The target is an SH3 domain-containing protein from Paracoccaceae, possibly a single domain of it: MSASAVMAEVTTPQPGTQERGDILDAVRVMVGYDLGGPIEFTGVGLQIENGFGFVQATATRPGGLAINIDETPLVLRDGISPDFIDGTSVQAFITQAGGDWYVHAYAVGATDVWWIGDPYCTDYAAFLPEQAC

The starting binder is a nanobody, numbered sequentially along its chain: EVQLQESGGGLVQAGGSLRLSCAASGRIDDDYSMGWFRQAPGKEREFVAEIKWSDDSTYYADSVKGRFTISRDNAKNTVYLQMNSLKPEDTAVYYCAARRIRGVVEFYWGQGTQVTVSS

The two are predicted to dock like this:
């Protein structure tokens, strides 16, 4: 039974740090593409390890105001029925290259738990429930 | 699972043109769109252009409208980005992306191709 020496641990960048801001900005680009801007996040969960990470948040308009789903690009551009959009919760897998964070996969208003299991177990297992992978 | 390979990047003088290609190695069907994002050094990755596989409808960032055209070749599972009237500000790594539109949005990213526009 070999123990893997884990030199890097899952960490949570603190509010107010540059790294947390950079991560949330990267996610905001994609969420803004779906919901239209401006976007603020509440209820932020953020974990990173070894250039990979997982973000969970709720998207709002400035001041914590609700987003009108009917007016968003998801509905108007993509033709997704509002009935298939469950609020503005966000889950995103992120990856780092060259010092910059990118979104690998995400969903807004997901109606299922899409992030649990493959293909995300290869790089993101540390952020998922024990039984997911 | 979709794997994407970009090509066509390079060095070009301002005012010139380049065409990027992105070939997908998985099944792309009407639930997908394909498109392009770009990232300049020190800047966030930004949307450039997208084409829906179902009906060829297209979307462009304001900064490239009128200069860039996205198109596809369904038989080759390939999307193209024709970039005309290039400016130094267009210098970036260009990433091909594919996303499933229905339900959960899943993104697949290429590894990127460098476009450098010299003045």
């Amino acid at each position: 039974m070999s123990a893997s020496a884990v030199m890097a641990e899952v960490t949570t960048p603190q509010p107010g740090t540059q790294e947390r801001g950079d991560i949330l900005d990267a996610v905001r680009v994609m969420v803004g593409y779906d919901l239209g801007g401006p976007i603020e996040f509440t209820g932020v969960g953020l974990q990173i390890e070894n250039g990979f990470g997982f973000v969970q948040a709720t998207a709002t308009r400035p001041g914590g105001l609700a987003i009108n789903i009917d007016e968003t690009p998801l509905v108007l551009r993509d033709g997704i029925s509002p009935d298939f959009i469950d609020g503005t919760s966000v889950q995103a897998f992120i990856t780092q290259a060259g010092g910059d964070w990118y979104v690998h996969a995400y969903a807004v208003g997901a109606t299922d738990v899409w992030w649990i299991g493959d293909p995300y177990c290869t790089d993101y297992a540390a952020f998922l429930p024990e039984q997911a992978c | 699972e979709v794997q994407l390979q970009e090509s066509g990047g390079g060095l070009v003088q301002a005012g010139g043109s380049l065409r990027l290609s992105c070939a997908a190695s998985g099944r792309i069907d009407d639930d997908y769109s394909m498109g392009w994002f770009r990232q300049a050094p020190g800047k966030e990755r930004e949307f450039v252009a997208e084409i829906k596989w179902s009906d060829d409808s297209t979307y462009y960032a304001d900064s490239v409208k009128g200069r860039f055209t996205i198109s596809r070749d369904n038989a080759k599972n390939t999307v193209y980005l024709q970039m005309n009237s290039l400016k130094p500000e267009d210098t970036a790594v260009y990433y091909c992306a594919a996303r499933r539109i229905r339900g959960v949005v899943e993104f697949y990213w290429g590894q990127g191709t460098q476009v450098t526009v010299s003045s």

Every structure and outcome here is a computer prediction, and none comes from a binding experiment.

## Variant 1: Y59E and R99H

The starting design is the first template. Its Y59, in CDR2, rests against target R77 and hydrogen bonds to that residue's backbone. R99, in CDR3, packs against target Y33 and forms salt bridges with D34 and D78, despite lying near the positive R77.

With Y59E and R99H together, predicted affinity decreases. The complex cannot be modelled reliably, so the new contacts are unknown. Losing an aromatic ring and a long, positive side chain may both contribute.

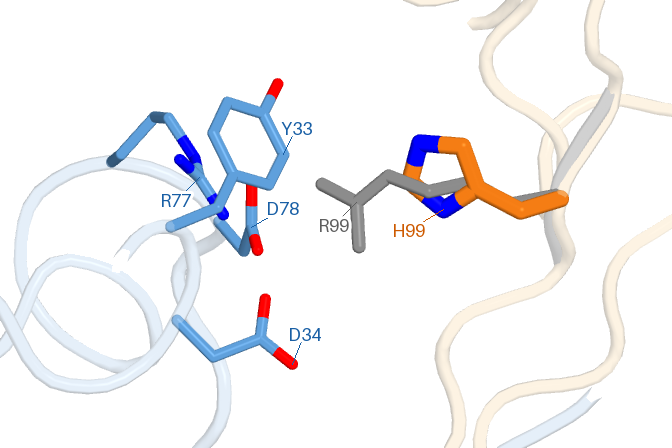
R99H, laid onto the template's pose near target Y33, D34, R77 and D78, with the old side chain gray, the new one orange and target residues blue. In every panel, a dashed line is a polar contact in that particular model; a bond that most other predictions lack is treated as absent in the text.

## Variant 2: E50S and Y59F

E50, in CDR2, packs against target Y33 and hydrogen bonds to it. It becomes serine, while Y59, beside target R77, loses its hydroxyl.

The variant ranks about level with the template, which stays. S50 only grazes Y33, and F59 still lies against R77 without the hydrogen bond. This suggests that the ring at 59 matters more than its hydroxyl, and that the bond from E50 is dispensable here.

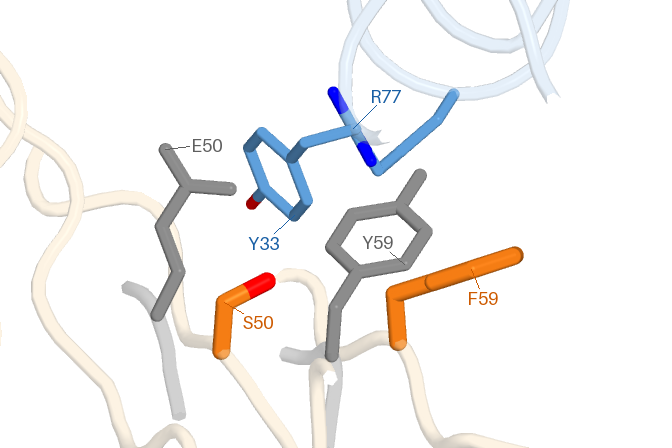
E50S and Y59F with target Y33 and R77.

## Variant 3: K52R and V105P

K52, in CDR2, hydrogen bonds to the backbone of target R77. V105, in CDR3, sits against Y106 on a target strand.

Predicted affinity is essentially unchanged, and neither change is kept. R52 forms a salt bridge with target D78, while P105 touches target Y106 and W114 and hydrogen bonds through its backbone to Y120. However, binder Y59 loses its bond to R77 and binder V104 leaves W114, so gains and losses may cancel.

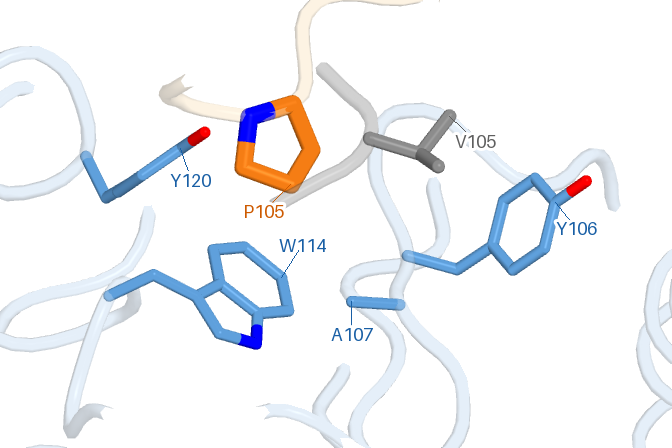
V105P with target Y106, A107, W114 and Y120.

## Variant 4: I101L and V105I

Both changes are modest hydrophobic swaps in CDR3. I101 only brushes target D78 and I80, and V105 packs against target Y106.

This is a much better predicted binder, and it becomes the template. L101 now settles against D78 and I80. I105 reaches target L74 as well as Y106, and its backbone hydrogen bonds to that of Y106. Binder F107 also gains contact with target V103, though Y59 loses its bond to R77. Closer packing and pairing with the target strand probably explain the gain, but the two changes share the credit.

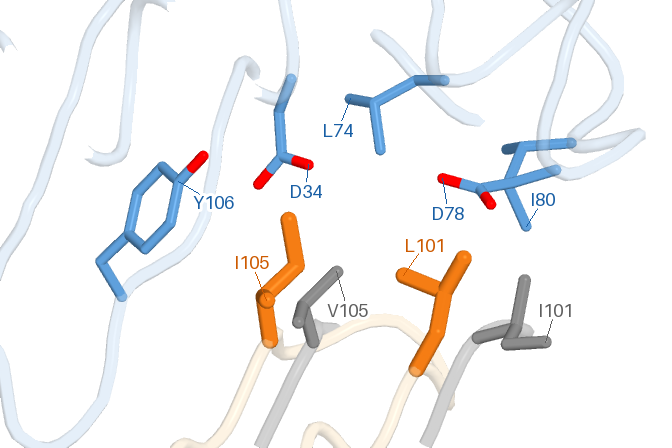
V105I and I101L with target D34, L74, D78, I80 and Y106.

## Variant 5: Y59L and F107I

Two aromatic residues become aliphatic. Y59 leans on target R77. F107, in CDR3, packs against target M30, V103 and Y106 and pairs backbone to backbone with H104.

The variant ranks lower and is set aside. Both new residues keep the old partners, and framework R45 gains contact with target Y102. But binder R99 loses its salt bridge to D78, and L101 comes away from D78 and I80. Leucine may support this side of the interface less well than a flat ring, although either change could be responsible.

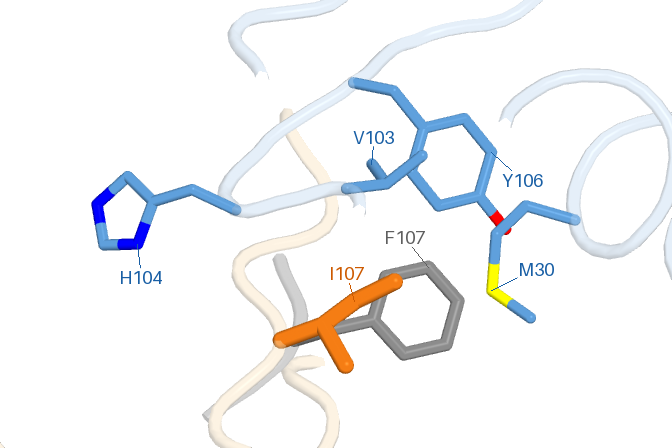
F107I with target M30, V103, H104 and Y106.

## Variant 6: S33A and F107I

Binder S33, in CDR1, has no lasting contact with the target. Its change to alanine accompanies F107I, at the site bordered by target M30, V103, H104 and Y106.

Predicted affinity increases greatly, and both changes enter the template. A33 still makes no steady contact, and I107 keeps the same partners. Binder R45 packs against and hydrogen bonds to target Y102, and Y59 regains its bond to R77. Meanwhile, R99 loses both salt bridges and L101 leaves D78.

The smaller, β-branched isoleucine may suit strand pairing and let the framework approach, while A33 may act within the nanobody. Since F107I appears in variant 5 too, the drop there probably owes more to Y59L or the absence of A33.

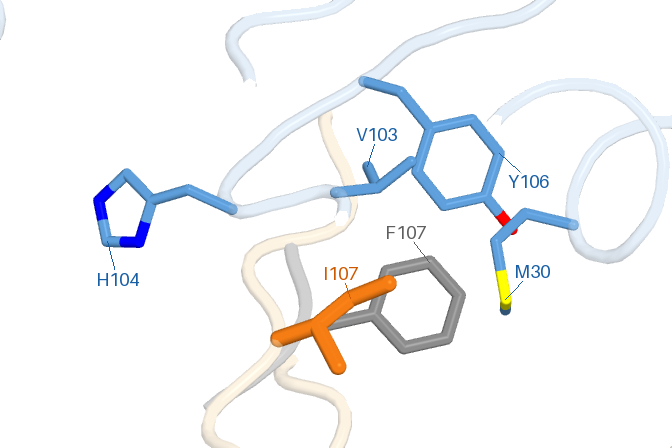
F107I beside target M30, V103, H104 and Y106.

## Variant 7: I105A and I107F

I105 packs against target Y106 and pairs with its backbone. It shrinks to alanine, while I107, against target M30, V103 and Y106, returns to phenylalanine.

The result is a far poorer predicted binder. Both backbone bonds survive, but F107 trades target V103 for Y33. Binder E50 gains a salt bridge to R77 while nearing the negative D78, E44 leaves D25, and R45 and Y59 lose their hydrogen bonds. Backbone pairing alone seems insufficient without well-fitting side chains.

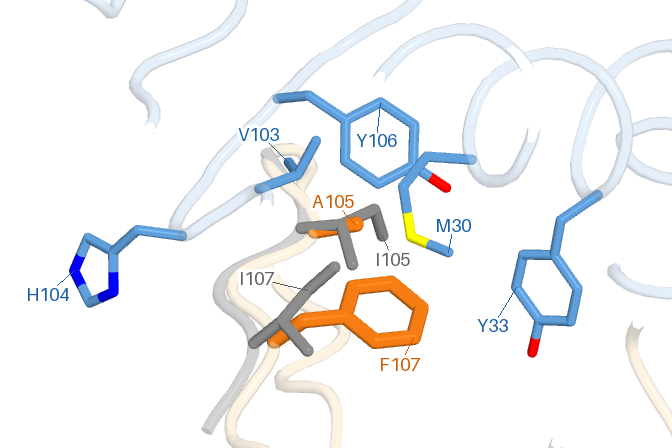
I107F and I105A with target M30, Y33, V103, H104 and Y106.

## Variant 8: Y59R and R99D

Y59 packs against and hydrogen bonds to target R77. In this template, R99 lies against target Y33, near R77, and hydrogen bonds to Y106.

The variant ranks far lower, with no dependable binding geometry. Charge repulsion is a plausible cause: arginine at 59 would face R77, and aspartate at 99 would sit near target D34 and D78.

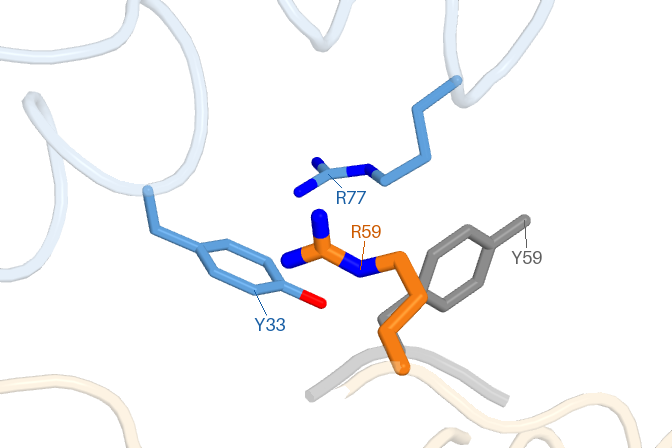
Y59R with target Y33 and R77.

## Variant 9: I105V and I107F

The two isoleucines that pair with target Y106 and H104, and pack around Y106, V103 and M30, revert to their starting residues.

Predicted affinity falls steeply, and the placement of the binder becomes uncertain. A33 and L101 are still present, so they appear unable to sustain the earlier gains without at least one of these isoleucines.

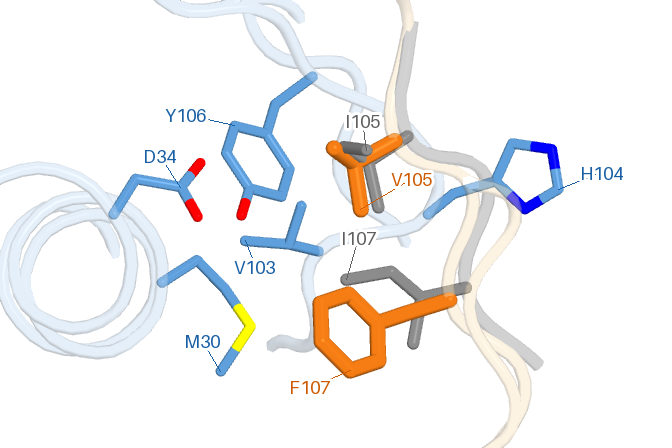
I107F and I105V with target M30, D34, V103, H104 and Y106.

## Variant 10: Y59M and Y108F

Y59, which packs against and hydrogen bonds to target R77, becomes a flexible methionine. Y108, in CDR3, makes only glancing contact with target H104.

This variant ranks well below the template. M59 still touches R77 but lacks the hydrogen bond, and F108 makes no consistent contact. These small differences do not explain so large a drop, though losing a ring that can stack against arginine may contribute.

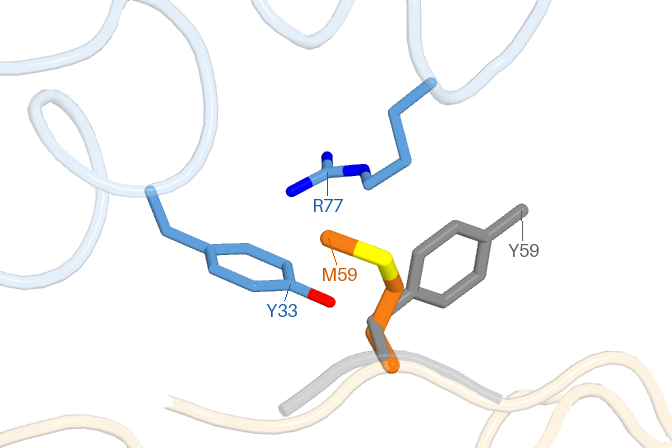
Y59M with target Y33 and R77.

## Variant 11: G103M and V104F

Two CDR3 residues grow. G103 scarcely reaches target A107, and V104 rests on W114 in a target loop.

Predicted affinity holds about steady, so the template is retained. M103 touches target D112, and F104 contacts both W114 and Y120. This edge of the site seems to have room for bulk without rewarding it.

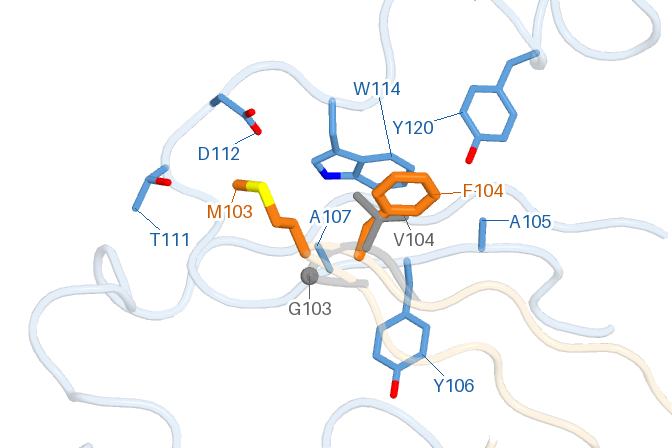
V104F and G103M with target A105, Y106, A107, T111, D112, W114 and Y120.

## Variant 12: E50L and Y59A

In CDR2, E50 and Y59 each pack against and hydrogen bond to a target residue, Y33 and R77 respectively.

Replacing both gives a much poorer predicted binder with no trustworthy pose. Variant 2 tolerated losing both hydrogen bonds on an earlier template, so the missing ring at 59, or the greasy leucine at 50, is a likelier cause.

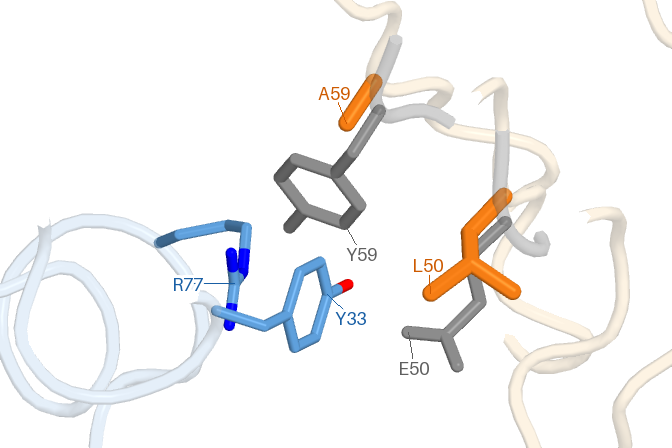
Y59A and E50L with target Y33 and R77.

## Variant 13: E50K and I105W

E50, the partner of target Y33, reverses its charge. I105, against target Y106, becomes the much larger tryptophan.

Predicted affinity decreases sharply, and no convincing complex emerges. Lysine could be repelled by target R77, and tryptophan could crowd the strand pairing, but the effects cannot be separated.

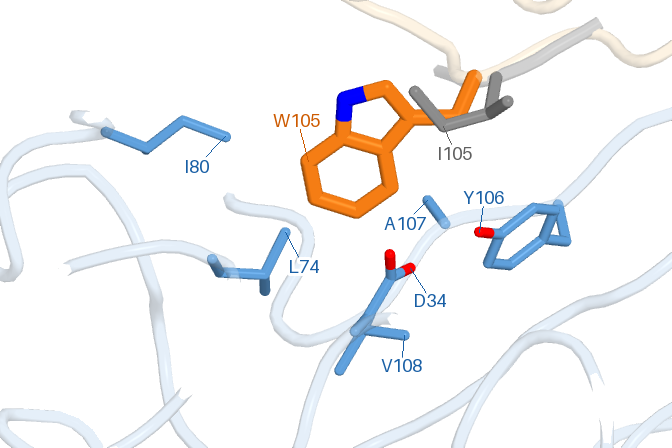
I105W with target D34, L74, I80, Y106, A107 and V108.

## Variant 14: R99Y and I105M

Both residues contact target Y106, R99 through a hydrogen bond and I105 through packing and backbone pairing. R99 also lies against target Y33.

The variant ranks far lower, and its binding mode is unresolved. Tyrosine may not reproduce arginine's reach, and methionine lacks the β-branching that favors an extended backbone.

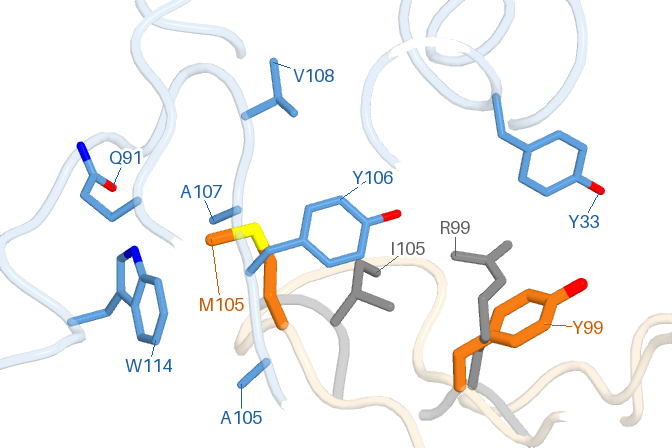
I105M and R99Y, laid onto the template's pose, with target Y33, Q91, A105, Y106, A107, V108 and W114.

## Variant 15: D30S and R102G

Binder D30, in CDR1, and R102, in CDR3, are charged residues with no steady target contact.

Predicted affinity increases, and this becomes the template. Neither new residue engages the target either. Binder R45 switches its hydrogen bond from target Y102 to the backbone of W101, and framework Y95 now packs against Y102. The benefit looks indirect: glycine might ease the CDR3 turn, but the contacts do not establish a cause.

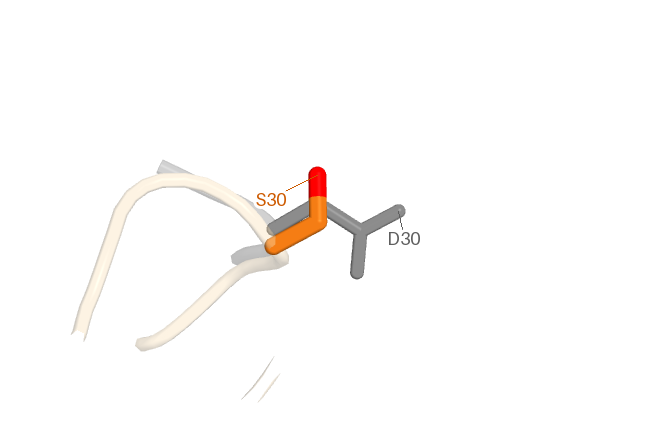
D30S, with no target residue near enough to be drawn.

## Variant 16: R99P and I107L

R99 touches target Y33 and hydrogen bonds to Y106. I107 packs against target M30, V103 and Y106 and pairs with H104.

The variant is a markedly poorer predicted binder. L107 keeps those contacts, but P99 hardly reaches Y33 and loses the hydrogen bond. The nanobody shifts, taking E44 away from target D25 and R45 away from W101 and Y102. Proline may distort the base of CDR3, and leucine may add to the cost.

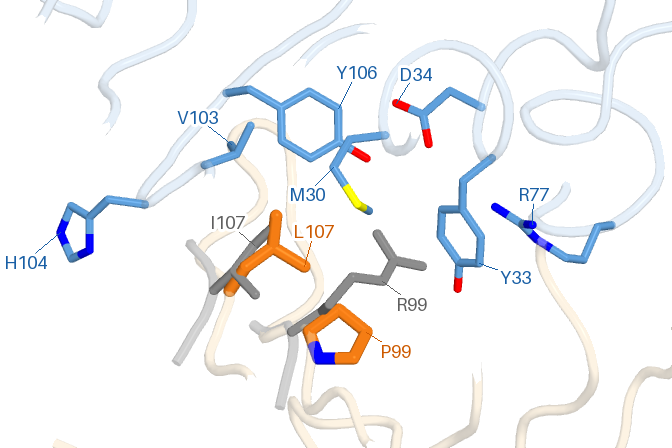
I107L and R99P with target M30, Y33, D34, R77, V103, H104 and Y106.

## Variant 17: R99K and I107L

R99, against target Y33 and Y106, becomes lysine and keeps its charge. I107, amid target M30, V103 and Y106, again becomes leucine.

Predicted affinity drops a long way. K99 remains near the positive R77 but loses both favorable contacts. L107 keeps its partners, yet binder R45 loses its bond to W101 and Y95 leaves Y102. Charge alone probably cannot replace arginine's flat, hydrogen-bonding tip, though I107L could account for both this drop and the previous one.

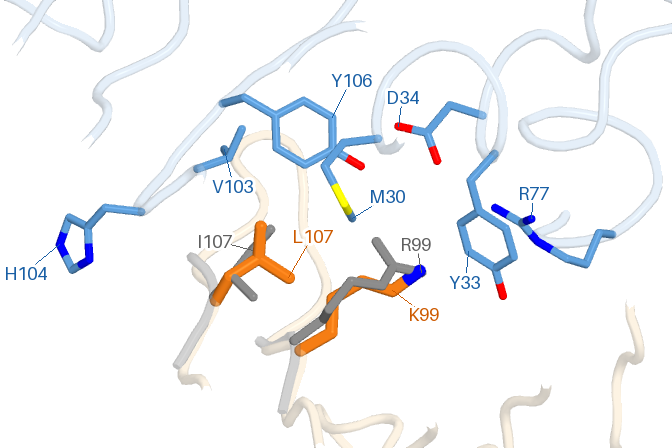
I107L and R99K with target M30, Y33, D34, R77, V103, H104 and Y106.

## Variant 18: S30D and I107F

Binder S30, which has no steady contact, returns to aspartate. I107, against target M30, V103 and Y106, returns to phenylalanine.

The variant ranks much lower. D30 stays clear of the target, F107 keeps the same partners, and binder R99 regains a salt bridge to D34. However, the binder's R45, K52 and Y95 lose contacts with target W101, D78 and Y102 respectively. Since variant 6 does well with D30, the bulkier ring is the likelier cause.

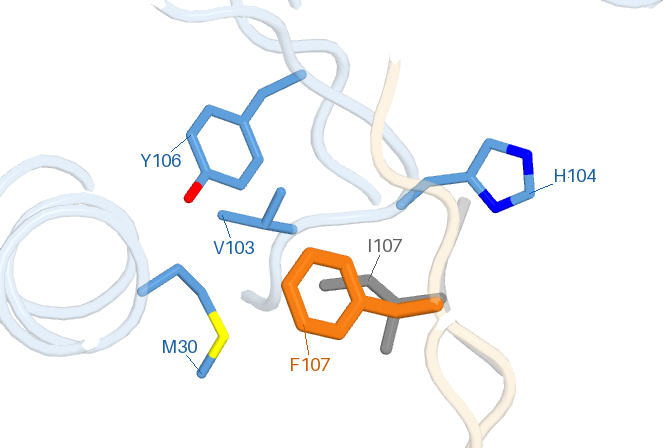
I107F with target M30, V103, H104 and Y106.

## What the predictions favor

Variant 15 is the best design overall. It carries D30S, S33A, I101L, R102G, V105I and F107I, ranks far above the start and has a confidently predicted interface: EVQLQESGGGLVQAGGSLRLSCAASGRIDSDYAMGWFRQAPGKEREFVAEIKWSDDSTYYADSVKGRFTISRDNAKNTVYLQMNSLKPEDTAVYYCAARRLGGVIEIYWGQGTQVTVSS

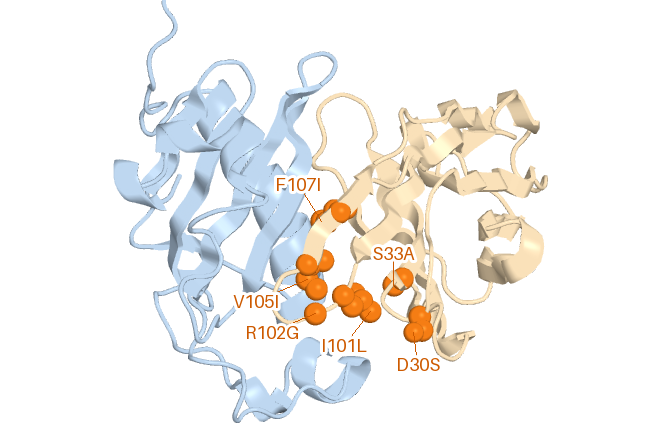
The final complex, with the target pale blue, the binder pale orange and side chains that differ from the start as orange spheres.

The predictions favor a CDR3 that pairs its backbone with target H104 and Y106, using isoleucines at binder positions 105 and 107 to pack around target Y106, V103 and M30. The framework extends this surface: F37 and W109 cover target M30, F47 meets Y33, and R45, Y95 and W109 gather around Y102.

Along the target helices, they favor arginine at binder position 99, against target Y33 and Y106, and an aromatic ring at 59, against R77. E50 bonds to Y33 and K52 to D78, though variants with serine and arginine at those respective positions hold level. Binder positions 103 and 104 tolerate larger residues without a predicted gain.

The changes to avoid are replacing R99, removing the ring at 59, putting alanine or a bulky residue at 105, and swapping I107 for leucine or phenylalanine. Each was tried alongside another change, so these are patterns rather than isolated effects. Overall, side-chain fit along the target strand appears to matter more to predicted affinity than extra salt bridges do.